The target was a Zn-dependent protease from Actinomycetes.

Target sequence: MIWDPATVTVGEQIVSEGLADAFARQLYGDELGYARVGVPHLHDDAVFAKVVSGLEITGMQNFTAWVHGDETAARYGGTPVGLPTGAVYAVGNRLVDAYLAATGRTAAEALLVDRRDVIDTALT

Starting binder sequence: SLKERLEEIAEKAEEFLDEFYEEGEDLEGLLEALDGLIFYYDMSAYGKALLKAFSKPIQKLAEKGNNPITKETVDELKEALRKALKEILA

The predicted pose of the binder on its target:
């Protein structure tokens, strides 16, 4: 899928990160498969709910906070939204894990799936 | 074809490994080059996933302070990349 900054969503960005982590776990084991900044937030239901509320958001001005976190937003002129650094990795991994559990697919197979379909299945 | 494109991306990544080893560069420089490759060659979700997943072993080694890149490290990383490519193309 070709990235288009005008139409790509927060959800598509974070699922891409989660798929890459899940694929790395499939290949190299769990130690290498989680971005360290996301690990503290893997079980944070408030972060999960917040990010899920914004999955359809588009626009580069929104990605600094919604994908990268409030610290990045403050640094580069975005508007903070109440998200920590690493939220994208935590929520992306949870969405992808839910998808894989629901479908029985491997991470490598899930790379073929439209990222919006990954989200829809994960939240069903 | 998807196979030819992924093999081209993998070939470029291996070229970066060899070049960074030969020039005495470090793993952090390699990660920056791979990020640039993802940026310019993000032709598909597969290419992006290949390079992002391949970057994980490199990030782990860089955290240990492996600087500069060694020949043993290059060989290990090439095997990791080839494993990732084989799995995507399976």
């Amino acid at each position: 899928m070709i990235w288009d900054p005008a139409t790509v969503t927060v959800g598509e960005q974070i699922v891409s990160e989660g798929l890459a982590d899940a694929f790395a776990r499939q290949l190299y084991g769990d130690e290498l498969g989680y971005a360290r900044v996301g690990v503290p937030h893997l079980h944070d239901d408030a972060v999960f709910a917040k990010v899920v509320s914004g999955l359809e958001i588009t626009g580069m001005q929104n990605f600094t906070a919604w994908v990268h976190g409030d610290e990045t937003a403050a640094r580069y002129g975005g508007t903070p939204v109440g998200l920590p650094t690493g939220a994208v990795y935590a929520v992306g991994n949870r969405l992808v894990d839910a998808y894989l559990a629901a479908t029985g697919r491997t991470a490598a197979e899930a790379l073929l799936v439209d990222r919006r379909d990954v989200i829809d299945t994960a939240l069903t | 074809s998807l196979k030819e494109r992924l093999e081209e991306i993998a070939e470029k990544a291996e070229e970066f490994l060899d070049e960074f080893y030969e020039e005495g560069e470090d793993l952090e420089g390699l990660l920056e080059a791979l990020d640039g490759l993802i940026f310019y060659y993000d032709m598909s979700a597969y290419g992006k996933a290949l390079l992002k997943a391949f970057s994980k072993p490199i990030q782990k080694l860089a955290e240990k302070g492996n600087n500069p890149i060694t020949k043993e490290t290059v060989d290990e990383l090439k095997e990791a990349l080839r494993k990732a490519l084989k799995e995507i193309l399976a």

All structures and binding outcomes described here were computed predictions, and none came from an assay.

With Y46W/E87F made in the starting binder, binding to the target was likely to be poorer. Binder Tyr46, on helix 3, had rested against the target's Leu111 and Leu112, while Glu87, on helix 4, had lain against its Phe23 and Leu27 and hydrogen-bonded to Gln26. The variant could not be placed reliably. Tryptophan may have been too bulky, and phenylalanine could not supply the side-chain hydrogen bond.

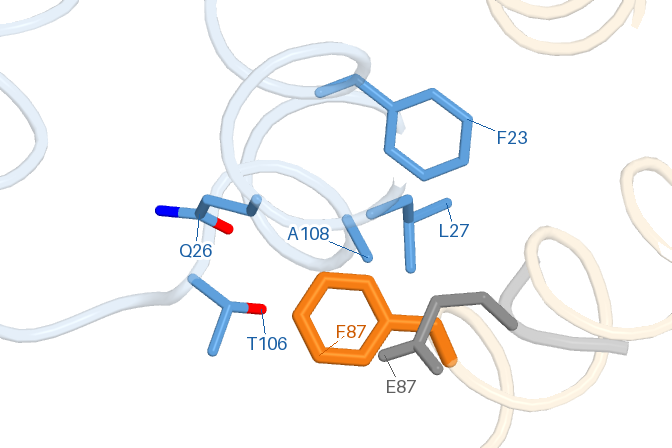
E87F near target Phe23, Gln26 and Leu27, with the old side chain gray, the new one orange and target residues blue. In every panel, a dashed line is a polar contact in that particular model; the description keeps to bonds found in a majority of the models.

Carrying K56F/P57L, the modelled complex appeared less stable than that of the running best, still the starting design. On binder helix 3, Lys56 had formed a salt bridge with target Asp21 and touched Ala24, and Pro57 had met target Tyr28. No dependable binding mode emerged. Phenylalanine removed the charge that complemented Asp21, a loss that extra hydrophobic surface apparently did not offset.

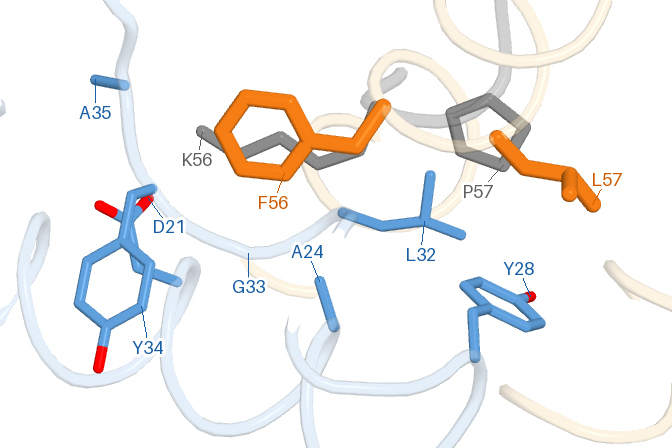
K56F/P57L beside target Asp21, Ala24 and Tyr28.

Predicted affinity after K52F/A80F was reduced. Binder Lys52, on helix 3, had paired with the target's Glu17 and leaned on its Ala20. Binder Ala80, on helix 4, had sat against target Tyr28 and hydrogen-bonded to it through the backbone. The variant's position was uncertain, and either the lost charge pair or a ring crowding Tyr28 could have been responsible.

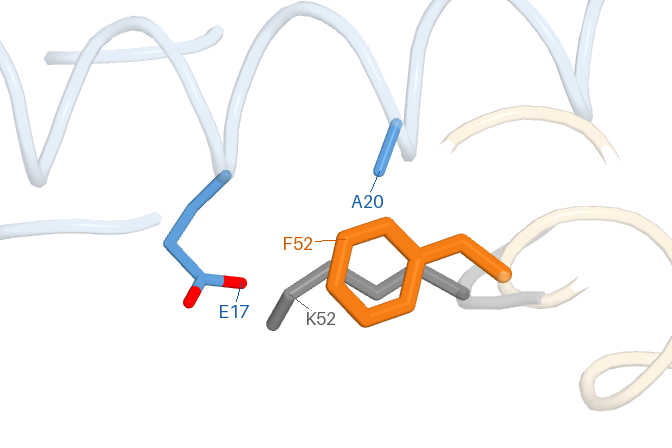
K52F beside target Glu17 and Ala20.

When A53K/A80K was introduced, binding was expected to be poorer. Binder Ala53 had nestled against the target's Phe23 and Ala24, much as Ala80 had against its Tyr28. The prediction gave no trustworthy arrangement. Both methyl groups had occupied close, largely nonpolar contacts, where a long, charged side chain would probably be hard to accommodate.

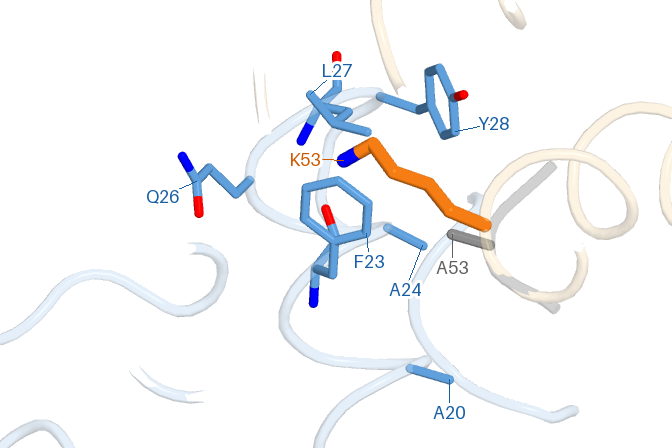
A53K, overlaid on the earlier design's pose, near target Phe23, Ala24 and Tyr28.

The complex carrying K56N/E63D appeared less stable in the prediction than the running best. Both edits shortened salt-bridging residues on binder helix 3, where Lys56 had paired with target Asp21 and Glu63 with target Arg36. The new contacts could not be established. Aspartate retained its charge whereas asparagine was neutral, which made position 56 the likelier source of the loss.

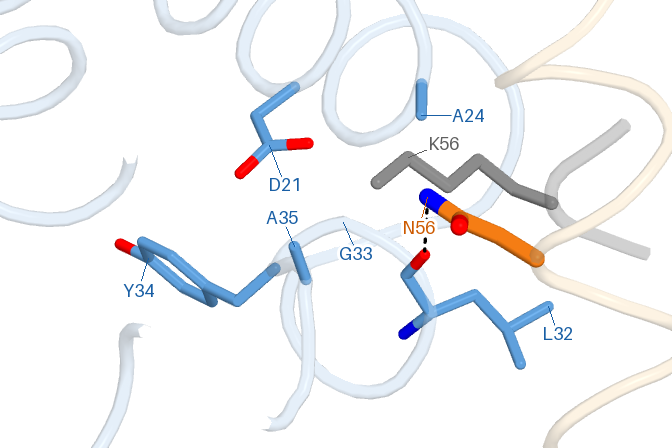
K56N near target Asp21, Ala24 and Leu32.

Computed affinity fell after K56S/A80F, and the binder found no well-defined seat on the target. Serine had neither the length nor the charge with which binder Lys56 had reached target Asp21, and phenylalanine again put a ring where Ala80 had met target Tyr28. Both positions had figured in earlier losses, so their effects could not be separated.

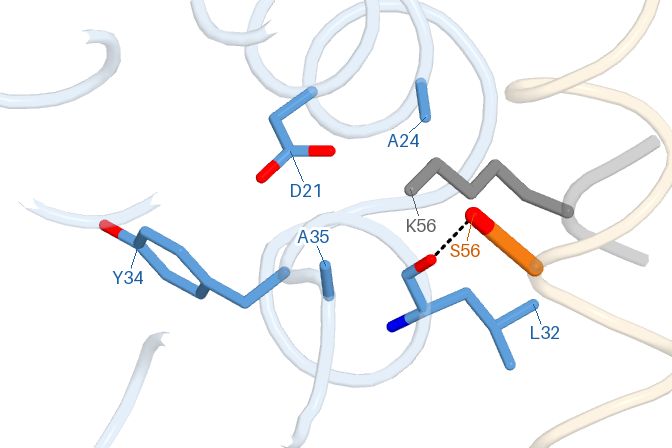
K56S near target Asp21, Ala24 and Leu32.

With A49F/P57E, binding was likely to be poorer. On binder helix 3, Ala49 had touched the target's Leu111 and Pro57 its Tyr28. The variant could not be docked with confidence. A rigid aromatic ring may have overfilled the space at position 49, or glutamate may have been a poor substitute for the compact, nonpolar proline.

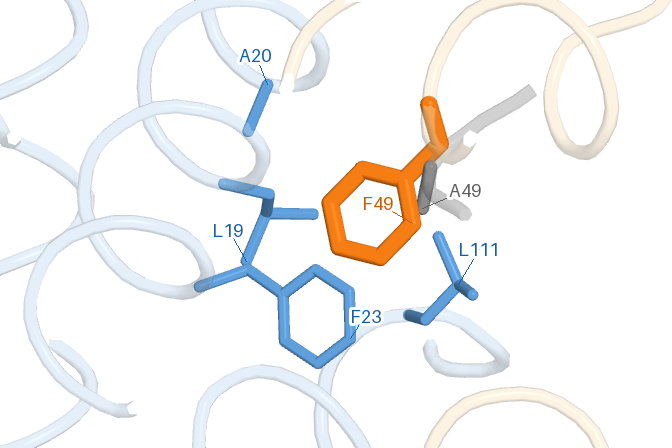
A49F among target Leu19, Ala20, Phe23 and Leu111.

Carrying A49I/N66E, the modelled complex appeared more stable, and this design became the running best. Binder Ile49 kept the alanine's contact with target Leu111 and also reached target Ala20. Elsewhere, binder Met43 gained a backbone-to-backbone hydrogen bond with target Trp3, and Tyr46 gained a bond to the backbone of target Leu111. Binder position 66, in a loop, made no lasting contact as either asparagine or glutamate. A better hydrophobic fit at position 49 was therefore a plausible explanation, although the edits were not tested apart.

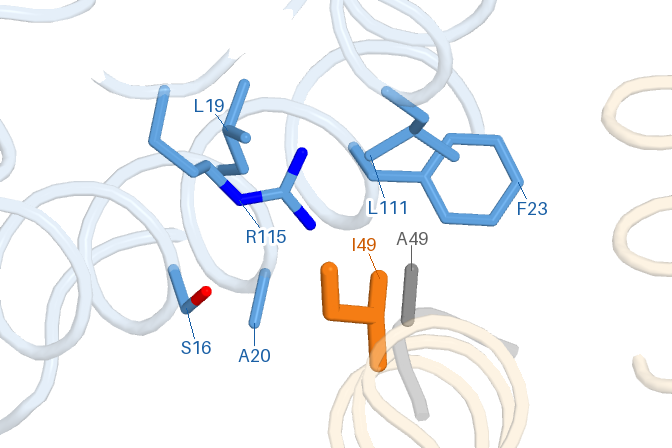
A49I among target Ala20, Phe23 and Leu111.

Predicted affinity after K56N/K83L, made on this new background, was greatly reduced. Binder Lys56 had paired with target Asp21 and lain along Ala24 and Leu32. Binder Lys83, on helix 4, had rested on target Leu27 and hydrogen-bonded to its backbone. No credible placement remained. Leucine could in principle preserve the nonpolar contact, but both amino groups were gone, and with them perhaps two polar anchors.

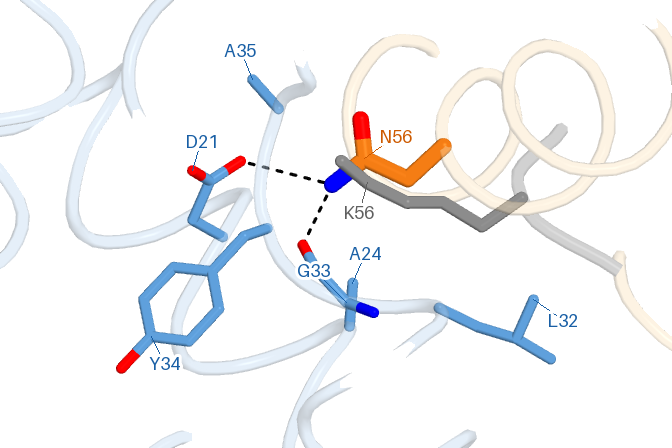
K56N near target Asp21, Ala24 and Leu32.

When A45V/A53G was introduced, binding was expected to be far poorer. Binder Ala45, at the start of helix 3, had touched target Trp3 and shared a backbone hydrogen bond with target Met1. The variant's orientation was unresolved. Glycine removed the methyl group that binder Ala53 had set against target Phe23 and Ala24, and both glycine and the β-branched valine may have weakened the helix.

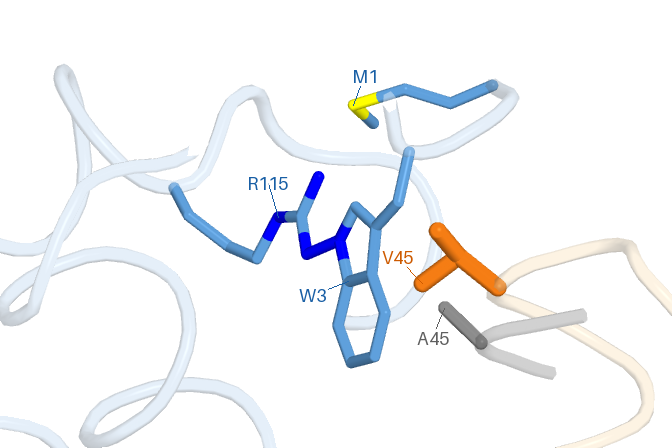
A45V beside target Met1, Trp3 and Arg115.

With K52A/A84L, the predicted complex appeared much less stable than the running best, and its geometry was unreliable. Truncating binder Lys52 removed the group that had paired with target Glu17, as the phenylalanine edit had done earlier. On helix 4, leucine added bulk where binder Ala84 had already met target Phe23, and may have pushed the surfaces apart.

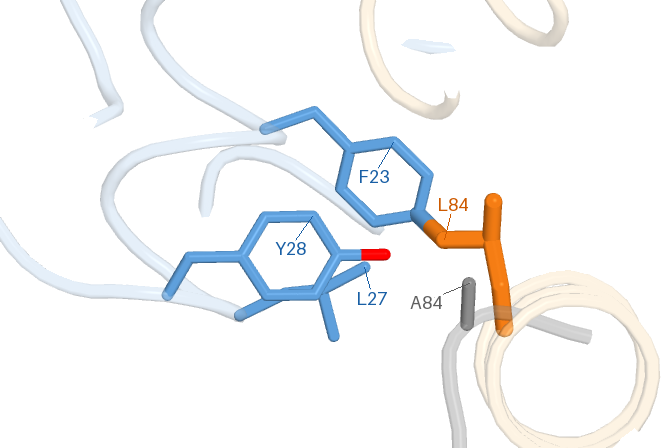
A84L beside target Phe23, Leu27 and Tyr28.

Predicted affinity after A45P/E63D was greatly improved, and this design became the running best, retaining A49I/N66E. Binder Pro45 gave up the alanine's backbone hydrogen bond with target Met1 but lay against both Met1 and Trp3. Proline is often well tolerated at the start of a helix and may have stiffened this one. Binder Glu63 had by then only grazed target Arg36, whereas Asp63 formed a salt bridge with it.

The binder's Ile49 also reached target Phe23, its Lys52 hydrogen-bonded to target Tyr89, and its Lys56 bonded to the backbone of target Leu32. Binder Ala84 and Ile88 drew away from target Phe23 and Leu111, respectively. Neither edit could be credited alone, but the result strengthened the suspicion that K56N had caused the earlier loss involving E63D.

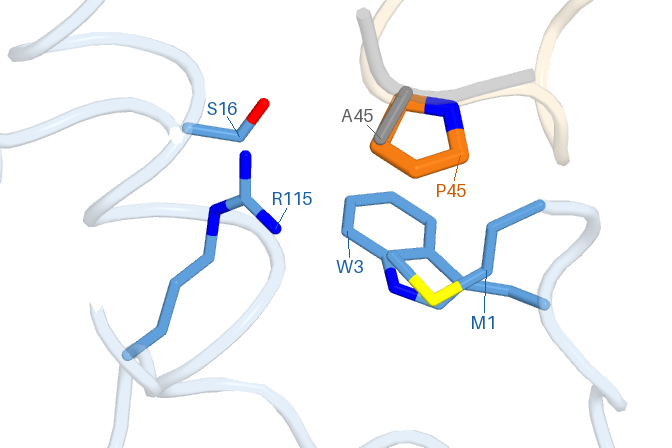
A45P beside target Met1, Trp3 and Arg115.

With Y46Q/K60F, binding was likely to be far poorer. Binder Gln46 kept the hydrogen bond to the backbone of target Leu111 but lost the tyrosine's nonpolar contacts with Met1, Leu111 and Leu112. On helix 3, binder Phe60 touched target Glu31 and Leu32 but could not reproduce the lysine's salt bridge to Glu31. Binder Met43 also lost its hold on target Trp3 and Pro5. New contacts from binder Pro45 and Ile49 apparently did not compensate.

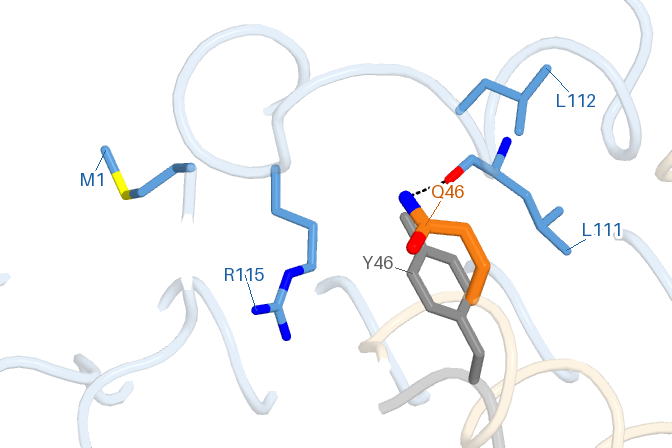
Y46Q beside target Met1, Leu111 and Leu112.

Carrying K60F/A84G, the modelled complex appeared much less stable than the running best. Binder Phe60 again kept contact with target Leu32 and forfeited the salt bridge to Glu31. Binder position 84 only brushed the target as either alanine or glycine, so any cost there may have come from a more flexible helix. Hydrogen bonds from binder Tyr46, Lys52 and Lys56 were lost, although Glu87 regained one to target Gln26.

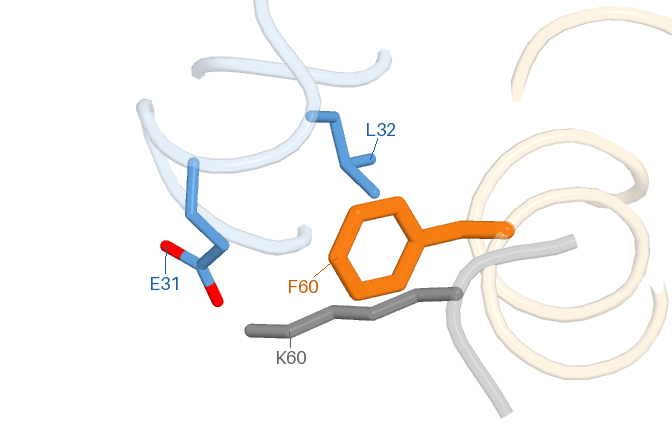
K60F beside target Glu31 and Leu32.

Computed affinity dropped sharply after A80I/A84G, and no convincing bound arrangement was found. Isoleucine put a branched side chain where binder Ala80 had closely approached target Tyr28, while glycine may have loosened the same helix one turn later. Like phenylalanine and lysine before it, isoleucine may simply have been too large for position 80.

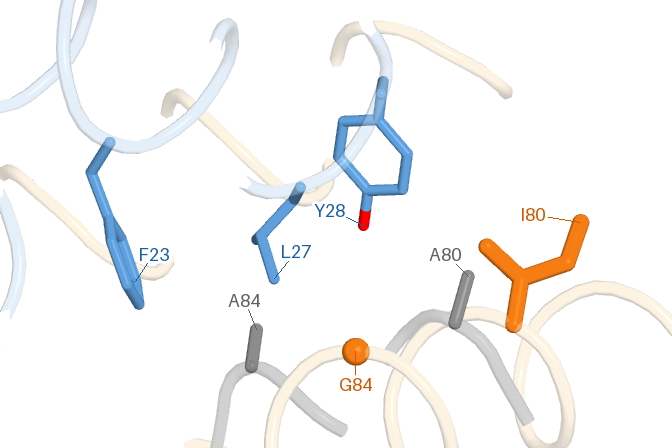
A80I/A84G beside target Phe23, Leu27 and Tyr28.

When K56I/P57I was introduced, binding was expected to be far poorer. Binder Lys56 had paired with target Asp21, touched Ala24 and Leu32, and hydrogen-bonded to the backbones of Leu32 and Gly33, while binder Pro57 had rested on target Tyr28. The variant could not be positioned reliably. Isoleucine offered none of the lysine's polar interactions, consistent with the losses that accompanied aromatic and short polar replacements.

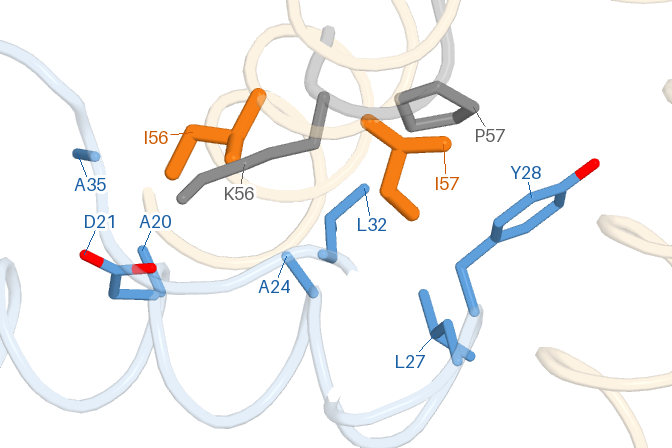
K56I/P57I near target Asp21, Ala24, Tyr28 and Leu32.

With A53V/P57A, the predicted complex appeared less stable than the running best. Binder Val53 extended the alanine's contact with target Ala24 to Phe23 and Tyr28, and binder Ala57 still met Tyr28. Binder Lys60 gained a hydrogen bond to that tyrosine's backbone, but Lys56 lost its grip on target Leu32 and Glu87 left target Leu27. The larger valine, or the removal of proline, may have shifted helix 3 enough to disturb neighbouring interactions.

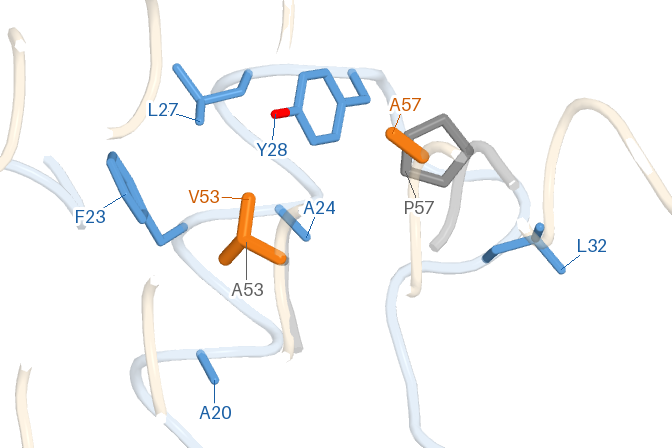
A53V/P57A near target Phe23, Ala24 and Tyr28.

Predicted affinity after D63M/E87K was greatly reduced. Binder Asp63 had formed a salt bridge with target Arg36, whereas methionine made no persistent contact. Binder Lys87 kept the glutamate's contacts with target Phe23 and Leu27 and added Ala108. Binder Ala84 and Ile88 recovered nonpolar contacts, but Lys52 lost its bond to target Tyr89. The missing charge pair was the most evident explanation, though the charge reversal at position 87 may have contributed.

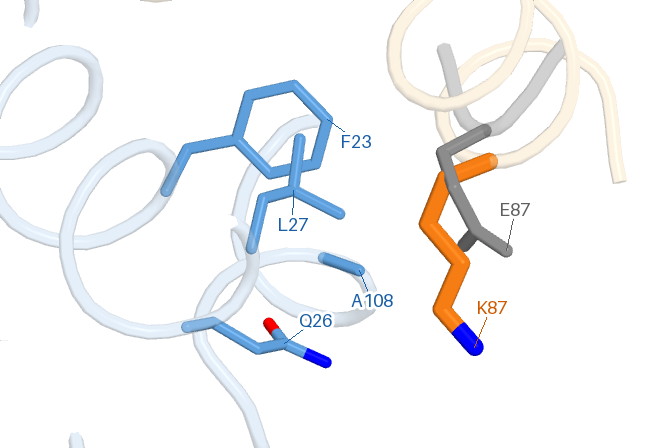
E87K beside target Phe23, Leu27 and Ala108.

With M43Y/S44M, in the binder loop preceding helix 3, binding was likely to be far poorer. Tyr43 kept the methionine's backbone hydrogen bond and side-chain contact with target Trp3 but no longer touched target Pro5. Position 44 only skimmed target Met1 and Ile2, before and after. Binder Tyr46 and Lys52 lost hydrogen bonds, and several nonpolar contacts were rearranged. The local changes alone did not readily explain so large a loss.

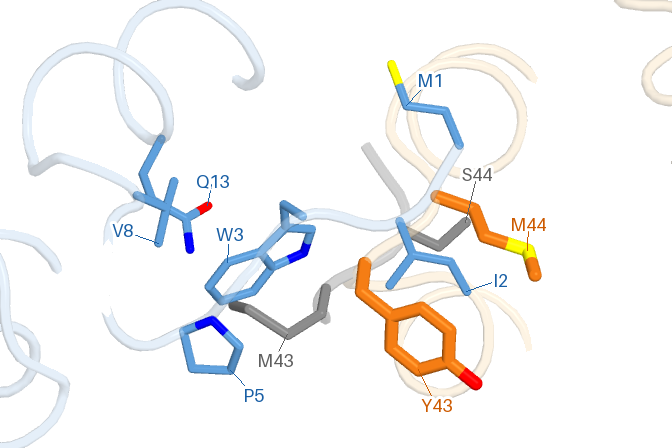
M43Y/S44M near target Met1, Ile2, Trp3 and Pro5.

The best design overall carried A45P/A49I/E63D/N66E. It was predicted to bind far better than the starting design, with a confidently modelled interface.

Final binder sequence: SLKERLEEIAEKAEEFLDEFYEEGEDLEGLLEALDGLIFYYDMSPYGKILLKAFSKPIQKLADKGENPITKETVDELKEALRKALKEILA

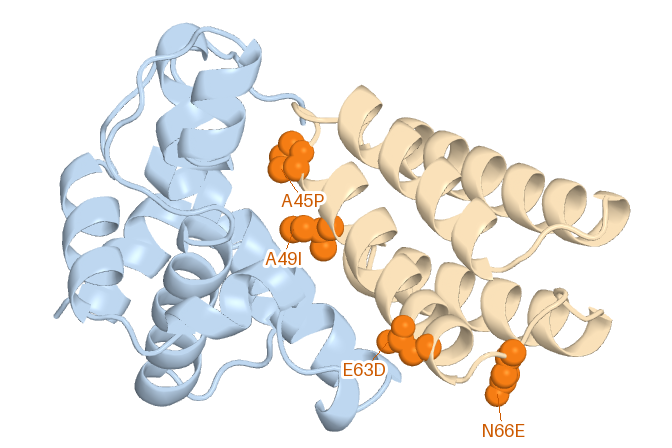
The final complex, with the target pale blue, the binder pale orange and the side chains that differ from the start as orange spheres.

Because edits always came in pairs, the preferences at single positions remained inferences. The predictions favored a binder whose helix 3 matched the target's charges, with Lys52 opposite target Glu17, Lys56 opposite Asp21, Lys60 opposite Glu31 and Asp63 opposite Arg36. Every design that neutralized one of these binder residues fared worse. On helix 4, binder Lys83 added a hydrogen bond to the backbone of target Leu27.

For the nonpolar contacts, the predictions favored side chains of closely matched size. Binder position 49 suited a branched aliphatic residue against target Ala20, Phe23 and Leu111, and position 46 a tyrosine against target Met1, Leu111 and Leu112. Binder Met43 and Pro45 held the target's N-terminal segment around Trp3, while Glu87 and Ile88 covered target Phe23. Along the target surface from Phe23 to Tyr28, the binder was best served by compact residues, namely alanine at 53, 80 and 84 and proline at 57. The changes to avoid were added bulk at these close contacts, glycine within the interface helices, and any exchange of a salt bridge for hydrophobic surface.